Substitutions in a nanobody directed at a Micromonospora phosphatase

The target is a PP2C family protein-serine/threonine phosphatase from an unclassified Micromonospora.

Target sequence: MFALGDVRGRGVGAAVLTGRVRQSLQTLRLVEQRPVELMRLLNRALFDAPDAARRARFTTLLLGTAEPEADGGARVRVAGGGHPAPLLVRADGTTTPVPVGGMPIGAFTTATFAEAEVRLAPGELLLAYTDGVTEARGGPTAMETFGERRLREVLASAAGQPPSAVVDRLLQAVDAWLDGQSHHDIAMLAVCAAPRPAPS

Starting nanobody, numbered sequentially along the chain: QVQLVESGGGLVQAGGSLRLSCAASGSVSRINILGWYRQAPGKQREVVATSFINGGTDYADSVKGRFTISRDNDKNTVDLQMNNLKPEDTADYYCRALAKTPSGGWAEYWGQGTQVTVSS

In silico complex, binder last:
Amino acid sequence: MFALGDVRGRGVGAAVLTGRVRQSLQTLRLVEQRPVELMRLLNRALFDAPDAARRARFTTLLLGTAEPEADGGARVRVAGGGHPAPLLVRADGTTTPVPVGGMPIGAFTTATFAEAEVRLAPGELLLAYTDGVTEARGGPTAMETFGERRLREVLASAAGQPPSAVVDRLLQAVDAWLDGQSHHDIAMLAVCAAPRPAPS
Amino acid sequence: QVQLVESGGGLVQAGGSLRLSCAASGSVSRINILGWYRQAPGKQREVVATSFINGGTDYADSVKGRFTISRDNDKNTVDLQMNNLKPEDTADYYCRALAKTPSGGWAEYWGQGTQVTVSS
Repeated sequence: MFALGDVRGRGVGAAVLTGRVRQSLQTLRLVEQRPVELMRLLNRALFDAPDAARRARFTTLLLGTAEPEADGGARVRVAGGGHPAPLLVRADGTTTPVPVGGMPIGAFTTATFAEAEVRLAPGELLLAYTDGVTEARGGPTAMETFGERRLREVLASAAGQPPSAVVDRLLQAVDAWLDGQSHHDIAMLAVCAAPRPAPS
Repeated sequence: QVQLVESGGGLVQAGGSLRLSCAASGSVSRINILGWYRQAPGKQREVVATSFINGGTDYADSVKGRFTISRDNDKNTVDLQMNNLKPEDTADYYCRALAKTPSGGWAEYWGQGTQVTVSS
């Protein structure tokens, strides 16, 4: 099971909510393994917590599972809770969003969630990322966002590389775009079936 | 990139009514969730009412039956009709908008607030 999330808001309240999300997820995954159902349970658990200020906060989450397959690939199931759609990177560099949908968690009893399933061949990956990546401001005017187009271009150029190299390349690209400007948390998660062994 | 402007606040006697309005402008397509929040002096900001793009609504227990939220999806506006006002409704009232981004994430916007004072 993998997870990537973001709690928007200020100071101590955001840190407390982050801890509650993590703790609740660790507990609930003992009784539910399906990403979309776990998301529904987590939404209810966070909503029912006694803290009205929490409802003003904006929490996103991506949950998924990756199961190995006999051909060396992986079957990946993902559910979205208001989080940016993860990007699927094929061996030929084709990069497409996986539209998992979903609403922010813990704020609304009527929140809806959906699940998607994709298959990864060996060497392919699924990249999850936080809005800090695409919202990074930089470029010639220092005001242009990095954006999804640039993110996809970096991923296409790094297709077939090990997951750690792909993440490093992205971090380098975003750092260059920021050009010394401060920016809030950037987080990424790469999911792959198996890295290809390097020739010795 | 989205701006929210609240209006309609003021001073009213207990038992009276006010109508708050919030207009969204800027780079808006459709705003999925519009809501009203309030913050009384010395207290944390709390949800008052929420309007979903599909027509659903939700209310804080303290305002159910007294407040009515309504929205106009074509104008990207949301109003809060507040009836039978009580001194404990005194607060700064804030409009909040949540919209899906093209990447599938969500963007959040807040207004500057409008003051409501309910006198005894």

All structures and binding effects here are computed rather than measured, with a model's score for the interface deciding each comparison.

1. The first trial puts methionine in place of Leu98 and tyrosine in place of Gly105, both in the nanobody's CDR3. Leu98 rests against target Phe58 and Phe108, while Gly105 grazes the target loop from Gly82 to Pro84. The variant is predicted to bind far more weakly than the parent sequence, the best design so far. No reliable binding geometry emerges. A tyrosine ring may not fit where glycine lay so near the loop, though the two substitutions are not tested separately.

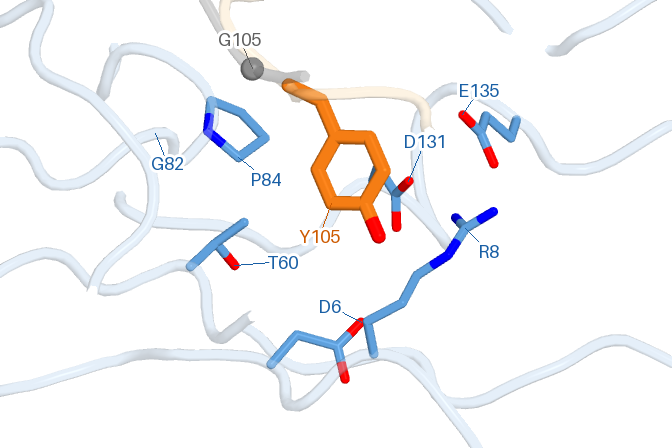
Tyrosine in place of Gly105, with the old residue gray, the new one orange and target residues, including Gly82, Pro84 and Asp131, blue. Dashes in these pictures mark polar contacts in a single prediction; the text goes by what most predictions agree on, which may be fewer bonds.

2. Phenylalanine goes in place of both Ser29 in CDR1 and Ile53 in CDR2, neither of which touches the target consistently. Predicted binding is essentially unchanged, and the parent sequence is kept. Neither ring finds a lasting partner, which probably explains why the extra hydrophobic surface earns nothing.

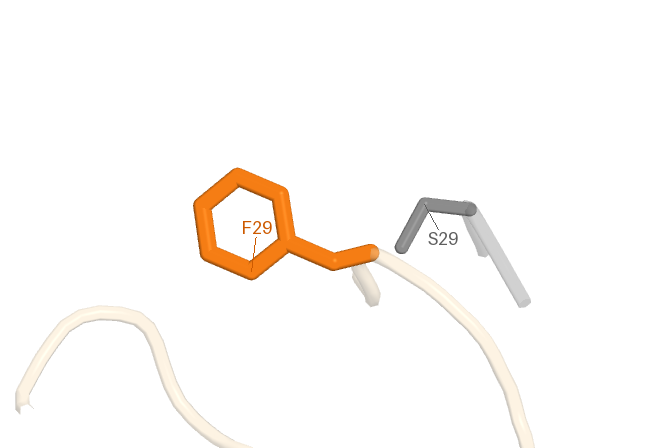
Phenylalanine in place of Ser29, with no target residue near enough to be drawn.

3. This trial has asparagine in place of Gly104 and phenylalanine in place of Ala107, both in CDR3. Gly104 skims target Gly82 through Ala85, and Ala107 brushes target Phe58. The result is greatly inferior by the score. The model cannot place the nanobody with confidence. The polar amide may suit this largely nonpolar patch poorly, or the ring may crowd Phe58.

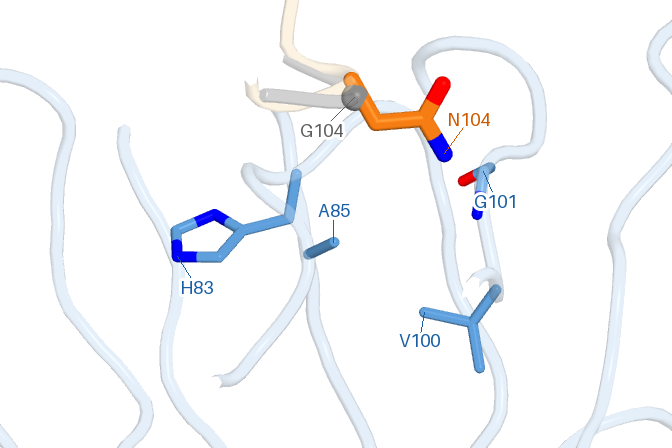
Asparagine in place of Gly104, near target His83, Ala85, Val100 and Gly101.

4. CDR3 receives phenylalanine in place of Leu98, proline in place of Gly104 and glycine in place of Ala107. The leucine lies against target Phe58 and Phe108; the other two make only glancing contacts. Much weaker binding is predicted, with no dependable arrangement of the complex. Proline restricts a backbone and glycine loosens it, so the loop may change shape, and a rigid ring at 98 could also fit badly.

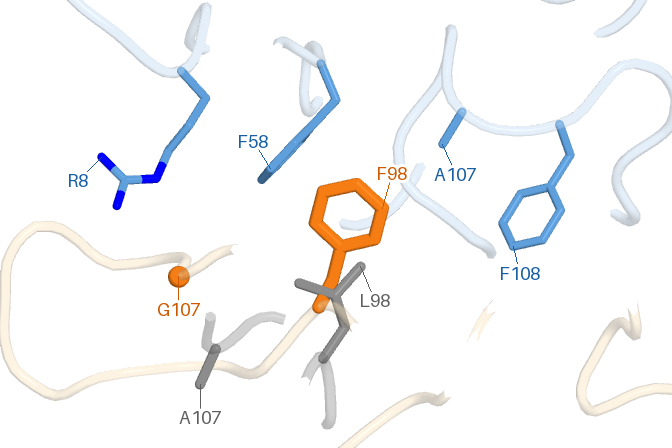
Phenylalanine in place of Leu98 and glycine in place of Ala107, with target Arg8, Phe58 and Phe108.

5. Glutamate is tried in place of Asp58, a CDR2 residue that just reaches target Thr109, along with tyrosine in place of Leu98, the partner of target Phe58 and Phe108. By the score, this variant is far inferior, and its position on the target is uncertain. Glutamate preserves the charge, so suspicion falls more on tyrosine, which brings a broad ring and a hydroxyl to a hydrophobic contact.

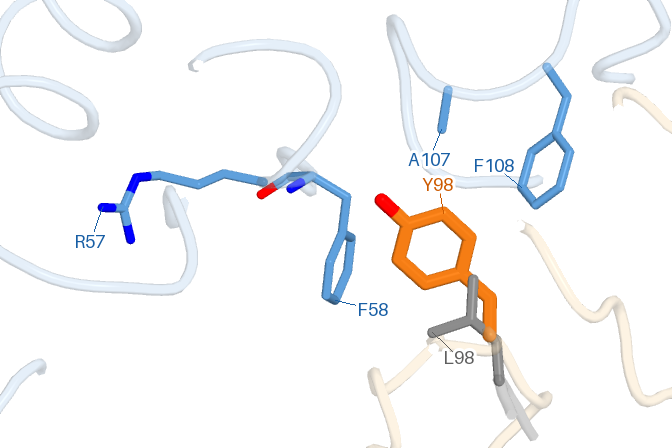
Tyrosine in place of Leu98, beside target Arg57, Phe58 and Phe108.

6. The next substitutions are lysine in place of Leu98 and glycine in place of Ser103, also in CDR3. Leu98 meets the two target phenylalanines, and Ser103 forms a main-chain hydrogen bond with the backbone of target Ala85. The nanobody is predicted to bind much more weakly and has no well-defined placement. Burying lysine's charge would probably be costly. Glycine can still make the backbone bond, but may leave the loop too mobile to hold it.

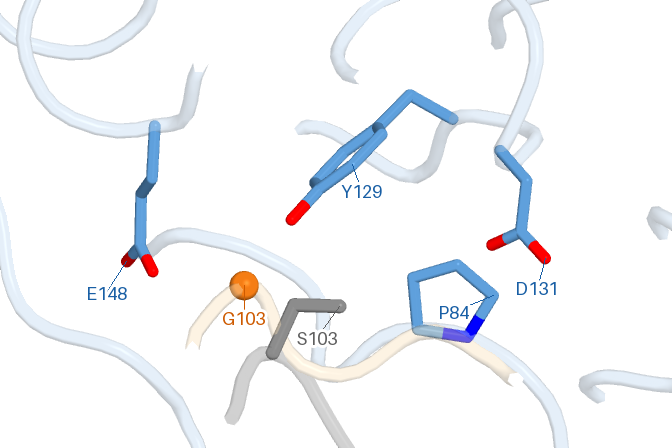
Glycine in place of Ser103, near target Pro84, Tyr129, Asp131 and Glu148.

7. Asparagine in place of Ser103 is paired with serine in place of Trp106. Ser103 bonds to the backbone of target Ala85. Trp106, in CDR3, nestles against target Phe58, Gly82, Met103 and Pro104 and hydrogen-bonds to the backbone of Gly102. The variant is inferior by the score. Asn103 keeps the Ala85 bond, contacts target Pro84 and adds hydrogen bonds to target Tyr129 and Asp131, while Ser106 bonds to the Gly82 backbone. However, the tryptophan's packing disappears, as do the nanobody's Gln44 contact with target Ala53 and its Arg96 bond to target Arg57. The new polar contacts apparently cannot repay these losses.

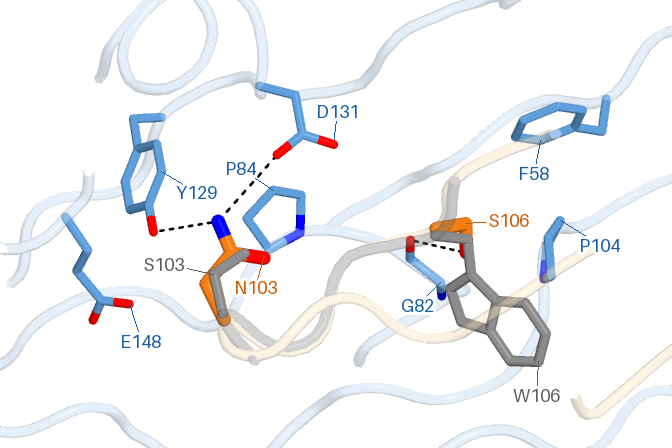
Serine in place of Trp106 and asparagine in place of Ser103, with target Phe58, Gly82, Pro104, Tyr129 and Asp131.

8. This variant carries proline in place of Thr50 in CDR2, leucine in place of Gly104 and valine in place of Ala107. Thr50 leans on target Phe108, Gly104 skims target Gly82 through Ala85, and Ala107 brushes target Phe58. It is predicted to bind more tightly and becomes the parent sequence, with all three substitutions. Pro50 keeps the Phe108 contact, Val107 lightly touches target Arg8 and Phe58, and Leu104 now lies against target Pro99 and Gly101. That added nonpolar packing is a plausible source of the gain, although no variant isolates it.

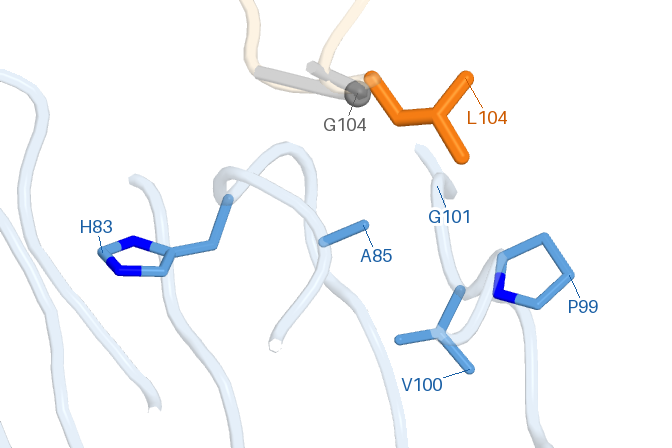
Leucine in place of Gly104, with target His83, Ala85, Pro99, Val100 and Gly101.

9. Glycine goes in place of both Ser103 and Leu104, and aspartate in place of Gly105. These residues respectively bond to target Ala85, cover target Pro99 and Gly101, and graze target Gly82 through Pro84. Predicted binding is far weaker, and no convincing complex forms in the model. The variant gives up the leucine's packing, probably loosens the loop and sets a charge close to the target backbone; any of these could contribute.

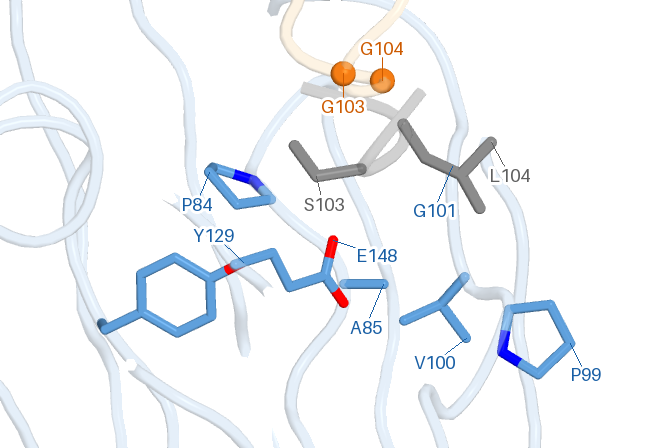
Glycine in place of Ser103 and Leu104, overlaid on the parent complex near target Pro84, Ala85, Pro99 and Gly101.

10. The trial combines serine in place of Leu104, which contacts target Pro99 and Gly101, with proline in place of Gly105, which skirts target Gly82 through Pro84. The score rates the pair far inferior, and the binding mode is unresolved. Serine offers little nonpolar surface, and proline may forbid a backbone conformation that glycine allows.

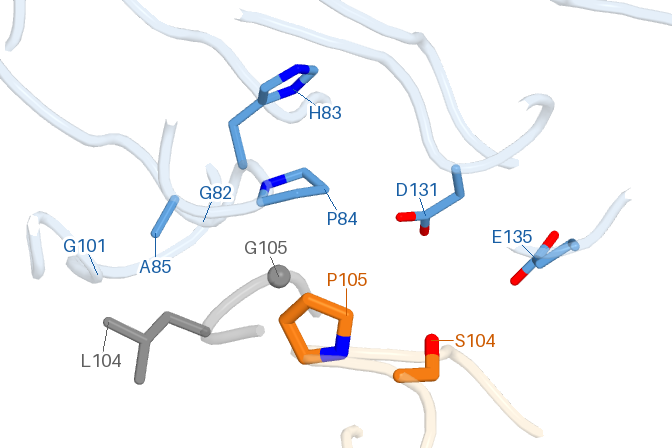
Serine in place of Leu104 and proline in place of Gly105, overlaid on the parent complex by target Gly82 through Ala85 and Gly101.

11. Histidine is introduced in place of Phe52 in CDR2, and tyrosine in place of Leu104. Phe52 sits against target Phe108, and Leu104 against target Pro99 and Gly101. The variant is predicted to bind more weakly. Tyr104 retains both contacts and adds target Ala85, whereas His52 loses Phe108 and only brushes target Met103 and Thr110. The lost aromatic packing is therefore the likelier cause, though tyrosine may share the blame.

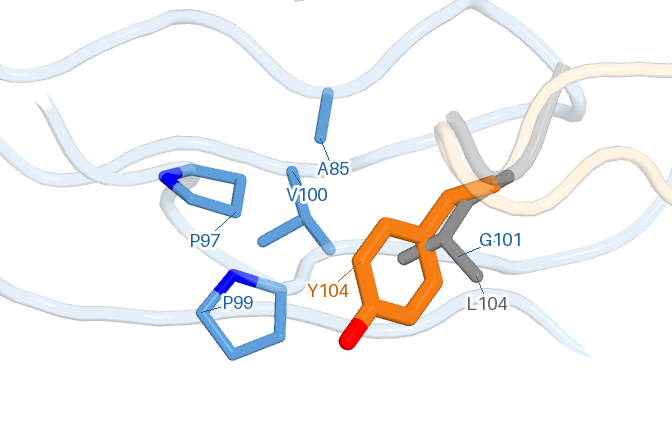
Tyrosine in place of Leu104, with target Ala85, Pro97, Pro99 and Gly101.

12. CDR3 now takes methionine in place of Arg96, tryptophan in place of Leu104 and serine in place of Gly105. In this parent sequence Arg96 lightly touches target Arg55 through Phe58, Leu104 covers target Pro99 and Gly101, and Gly105 lies by target Gly82 through Pro84. The outcome is much inferior by the score, with no trustworthy placement. Methionine lacks arginine's hydrogen-bond donors, tryptophan may be oversized, and even serine may crowd position 105.

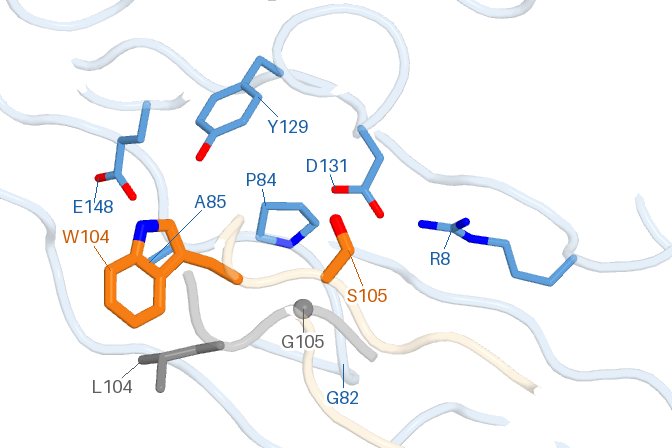
Tryptophan in place of Leu104 and serine in place of Gly105, overlaid on the parent complex near target Gly82, Pro84, Ala85 and Asp131.

13. Tyrosine in place of Ile33 in CDR1 accompanies glycine in place of Phe52. Both original side chains press on target Phe108. The model predicts far weaker binding and settles on no clear orientation. Enlarging one partner of Phe108 while deleting another probably spoils the hydrophobic fit around its ring.

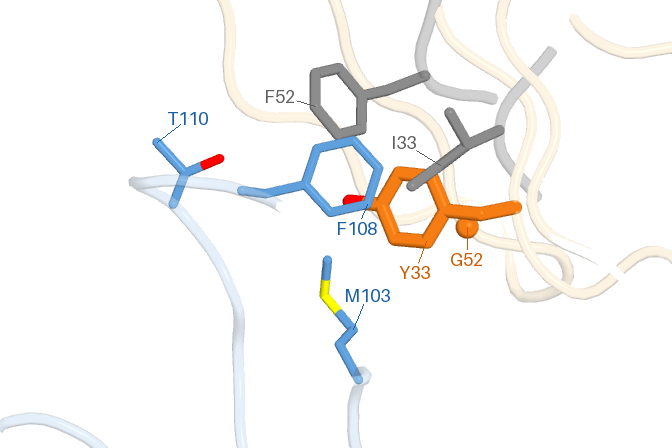
Tyrosine in place of Ile33 and glycine in place of Phe52, with target Met103, Phe108 and Thr110.

14. The substitutions are tryptophan in place of Pro50, leucine in place of Gly105 and glutamine in place of Trp106. Pro50 contacts target Phe108, and Gly105 grazes target Gly82 through Pro84. Trp106 lies against target Gly82, Met103 and Pro104, bonding to the backbones of Gly82 and Gly102. This design is far inferior by the score and cannot be positioned reliably. It adds bulk at two possibly cramped sites and removes a broad aromatic contact, so no single cause stands out.

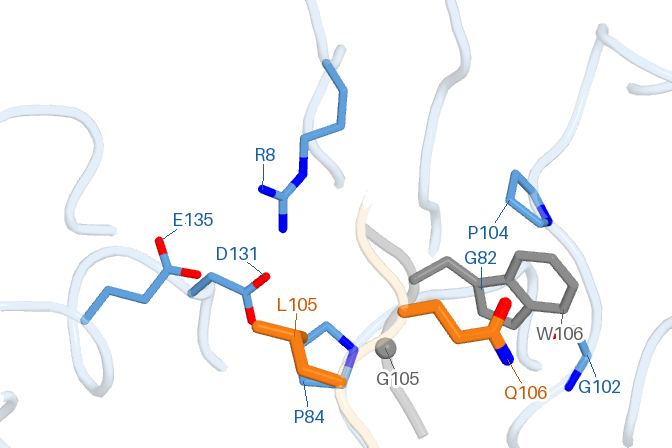
Glutamine in place of Trp106 and leucine in place of Gly105, overlaid on the parent complex with target Gly82, Pro84, Gly102 and Pro104.

15. Glutamine in place of Trp106 is now combined with tryptophan in place of Val107. Trp106 packs and hydrogen-bonds between the target's Gly82 and Gly102 loops, while Val107 just reaches target Arg8 and Phe58. Binding is predicted to be much weaker, without a credible docking geometry. Neighboring side chains in an extended chain point different ways, so a tryptophan at 107 probably cannot fill the space vacated at 106.

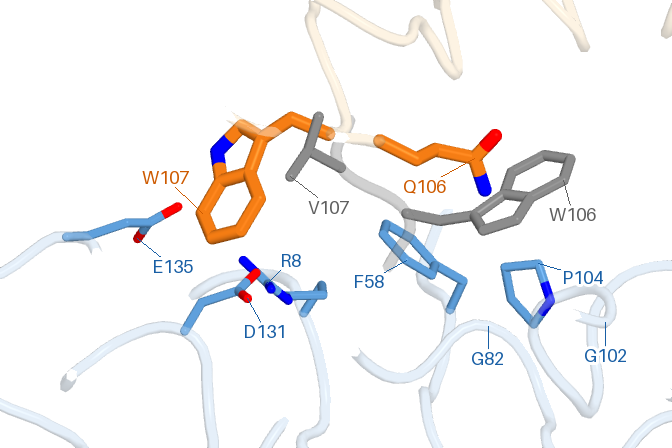
Glutamine in place of Trp106 and tryptophan in place of Val107, overlaid on the parent complex with target Arg8, Phe58, Gly82 and Pro104.

16. Phenylalanine goes in place of Ile53, which has no persistent target contact, and methionine in place of Leu98, which touches target Phe58 and Phe108. The variant is superior by the score, and both substitutions enter the parent sequence. Phe53 still has no steady partner, but Met98 keeps both phenylalanines and also reaches target Pro104. Since Phe53 was part of a neutral pair in trial 2, the longer, flexible methionine is the likelier contributor. This also suggests that Tyr105 caused the loss in trial 1, although the parent sequence differed.

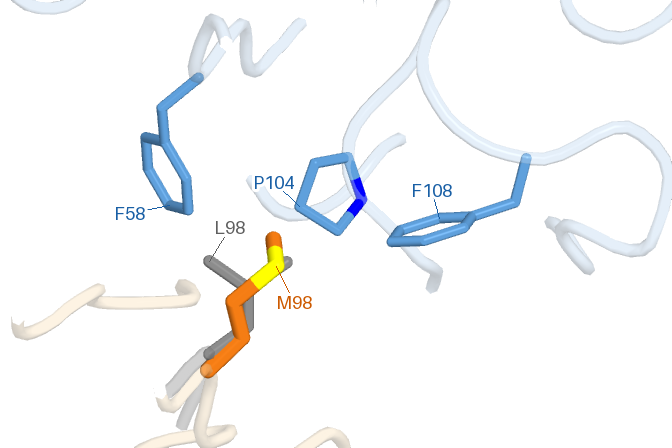
Methionine in place of Leu98, among target Phe58, Pro104 and Phe108.

17. Aspartate is tried in place of Met98, with glycine in place of both Ser103 and Leu104. Met98 contacts target Phe58, Pro104 and Phe108; Ser103 bonds to target Ala85; and Leu104 covers target Ala85, Pro99 and Gly101. The variant is predicted to bind far more weakly, and its location on the target is indeterminate. A carboxylate among hydrophobic rings is probably unfavorable, and the glycines remove packing while likely making the loop more mobile.

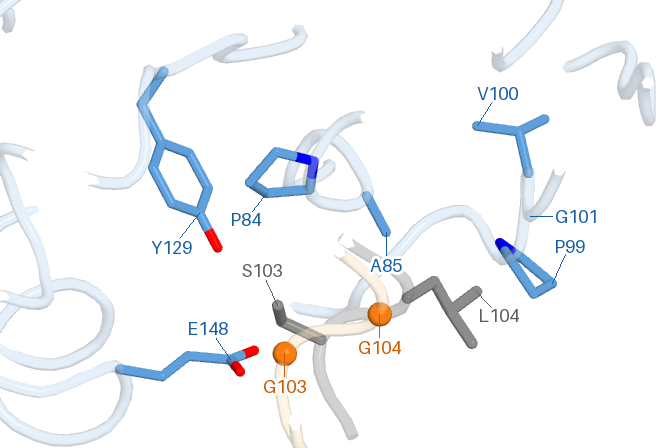
Glycine in place of Ser103 and Leu104, overlaid on the parent complex beside target Pro84, Ala85, Pro99 and Gly101.

The best design overall comes from trial 16 and differs from the starting nanobody by Pro50, Phe53, Met98, Leu104 and Val107. It is predicted to bind far more tightly than the start, with moderate confidence in the modelled interface.

Final sequence: QVQLVESGGGLVQAGGSLRLSCAASGSVSRINILGWYRQAPGKQREVVAPSFFNGGTDYADSVKGRFTISRDNDKNTVDLQMNNLKPEDTADYYCRAMAKTPSLGWVEYWGQGTQVTVSS

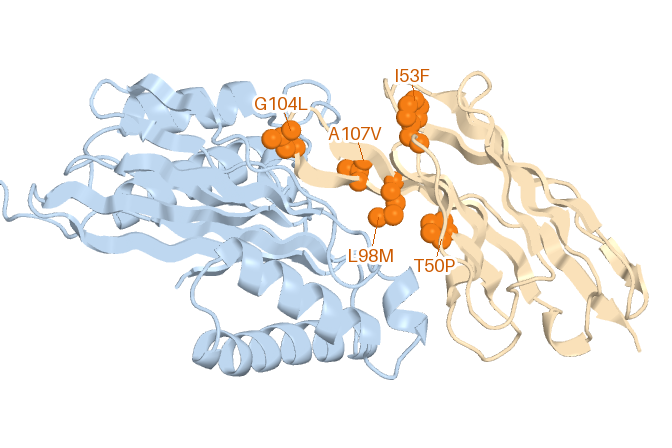
The whole final complex, with the target pale blue, the nanobody pale orange and side chains that differ from the start as orange spheres.

The predictions favor a nanobody that covers the target's hydrophobic loop residues while hydrogen-bonding to nearby backbone. Target Phe108 is met by nonpolar side chains at nanobody positions 33, 50 and 52, here isoleucine, proline and phenylalanine. Position 98 favors a flexible, uncharged chain such as methionine against target Phe58, Pro104 and Phe108. Tryptophan at 106 supplies both broad packing and a bond to target Gly102, and leucine at 104 covers target Ala85, Pro99 and Gly101.

Polar contacts complete the modelled interface. The nanobody's Ser103 bonds to the backbone of target Ala85, its Arg96 to the backbones of target Ala56 and Arg57, and its Asp58 forms a salt bridge with target Arg55. Framework residues Tyr37, Gln44, Arg45 and Val47 rest on the target helix bearing Ala53, Arg55 and Ala56.

Because substitutions always came in groups, the cautions are inferences. The predictions favor keeping glycine at nanobody position 105 and a small side chain at 107. They disfavor charged or aromatic residues at 98, glycine at 103, and the loss of Trp106 or Phe52, while rings added away from the interface bring no evident gain.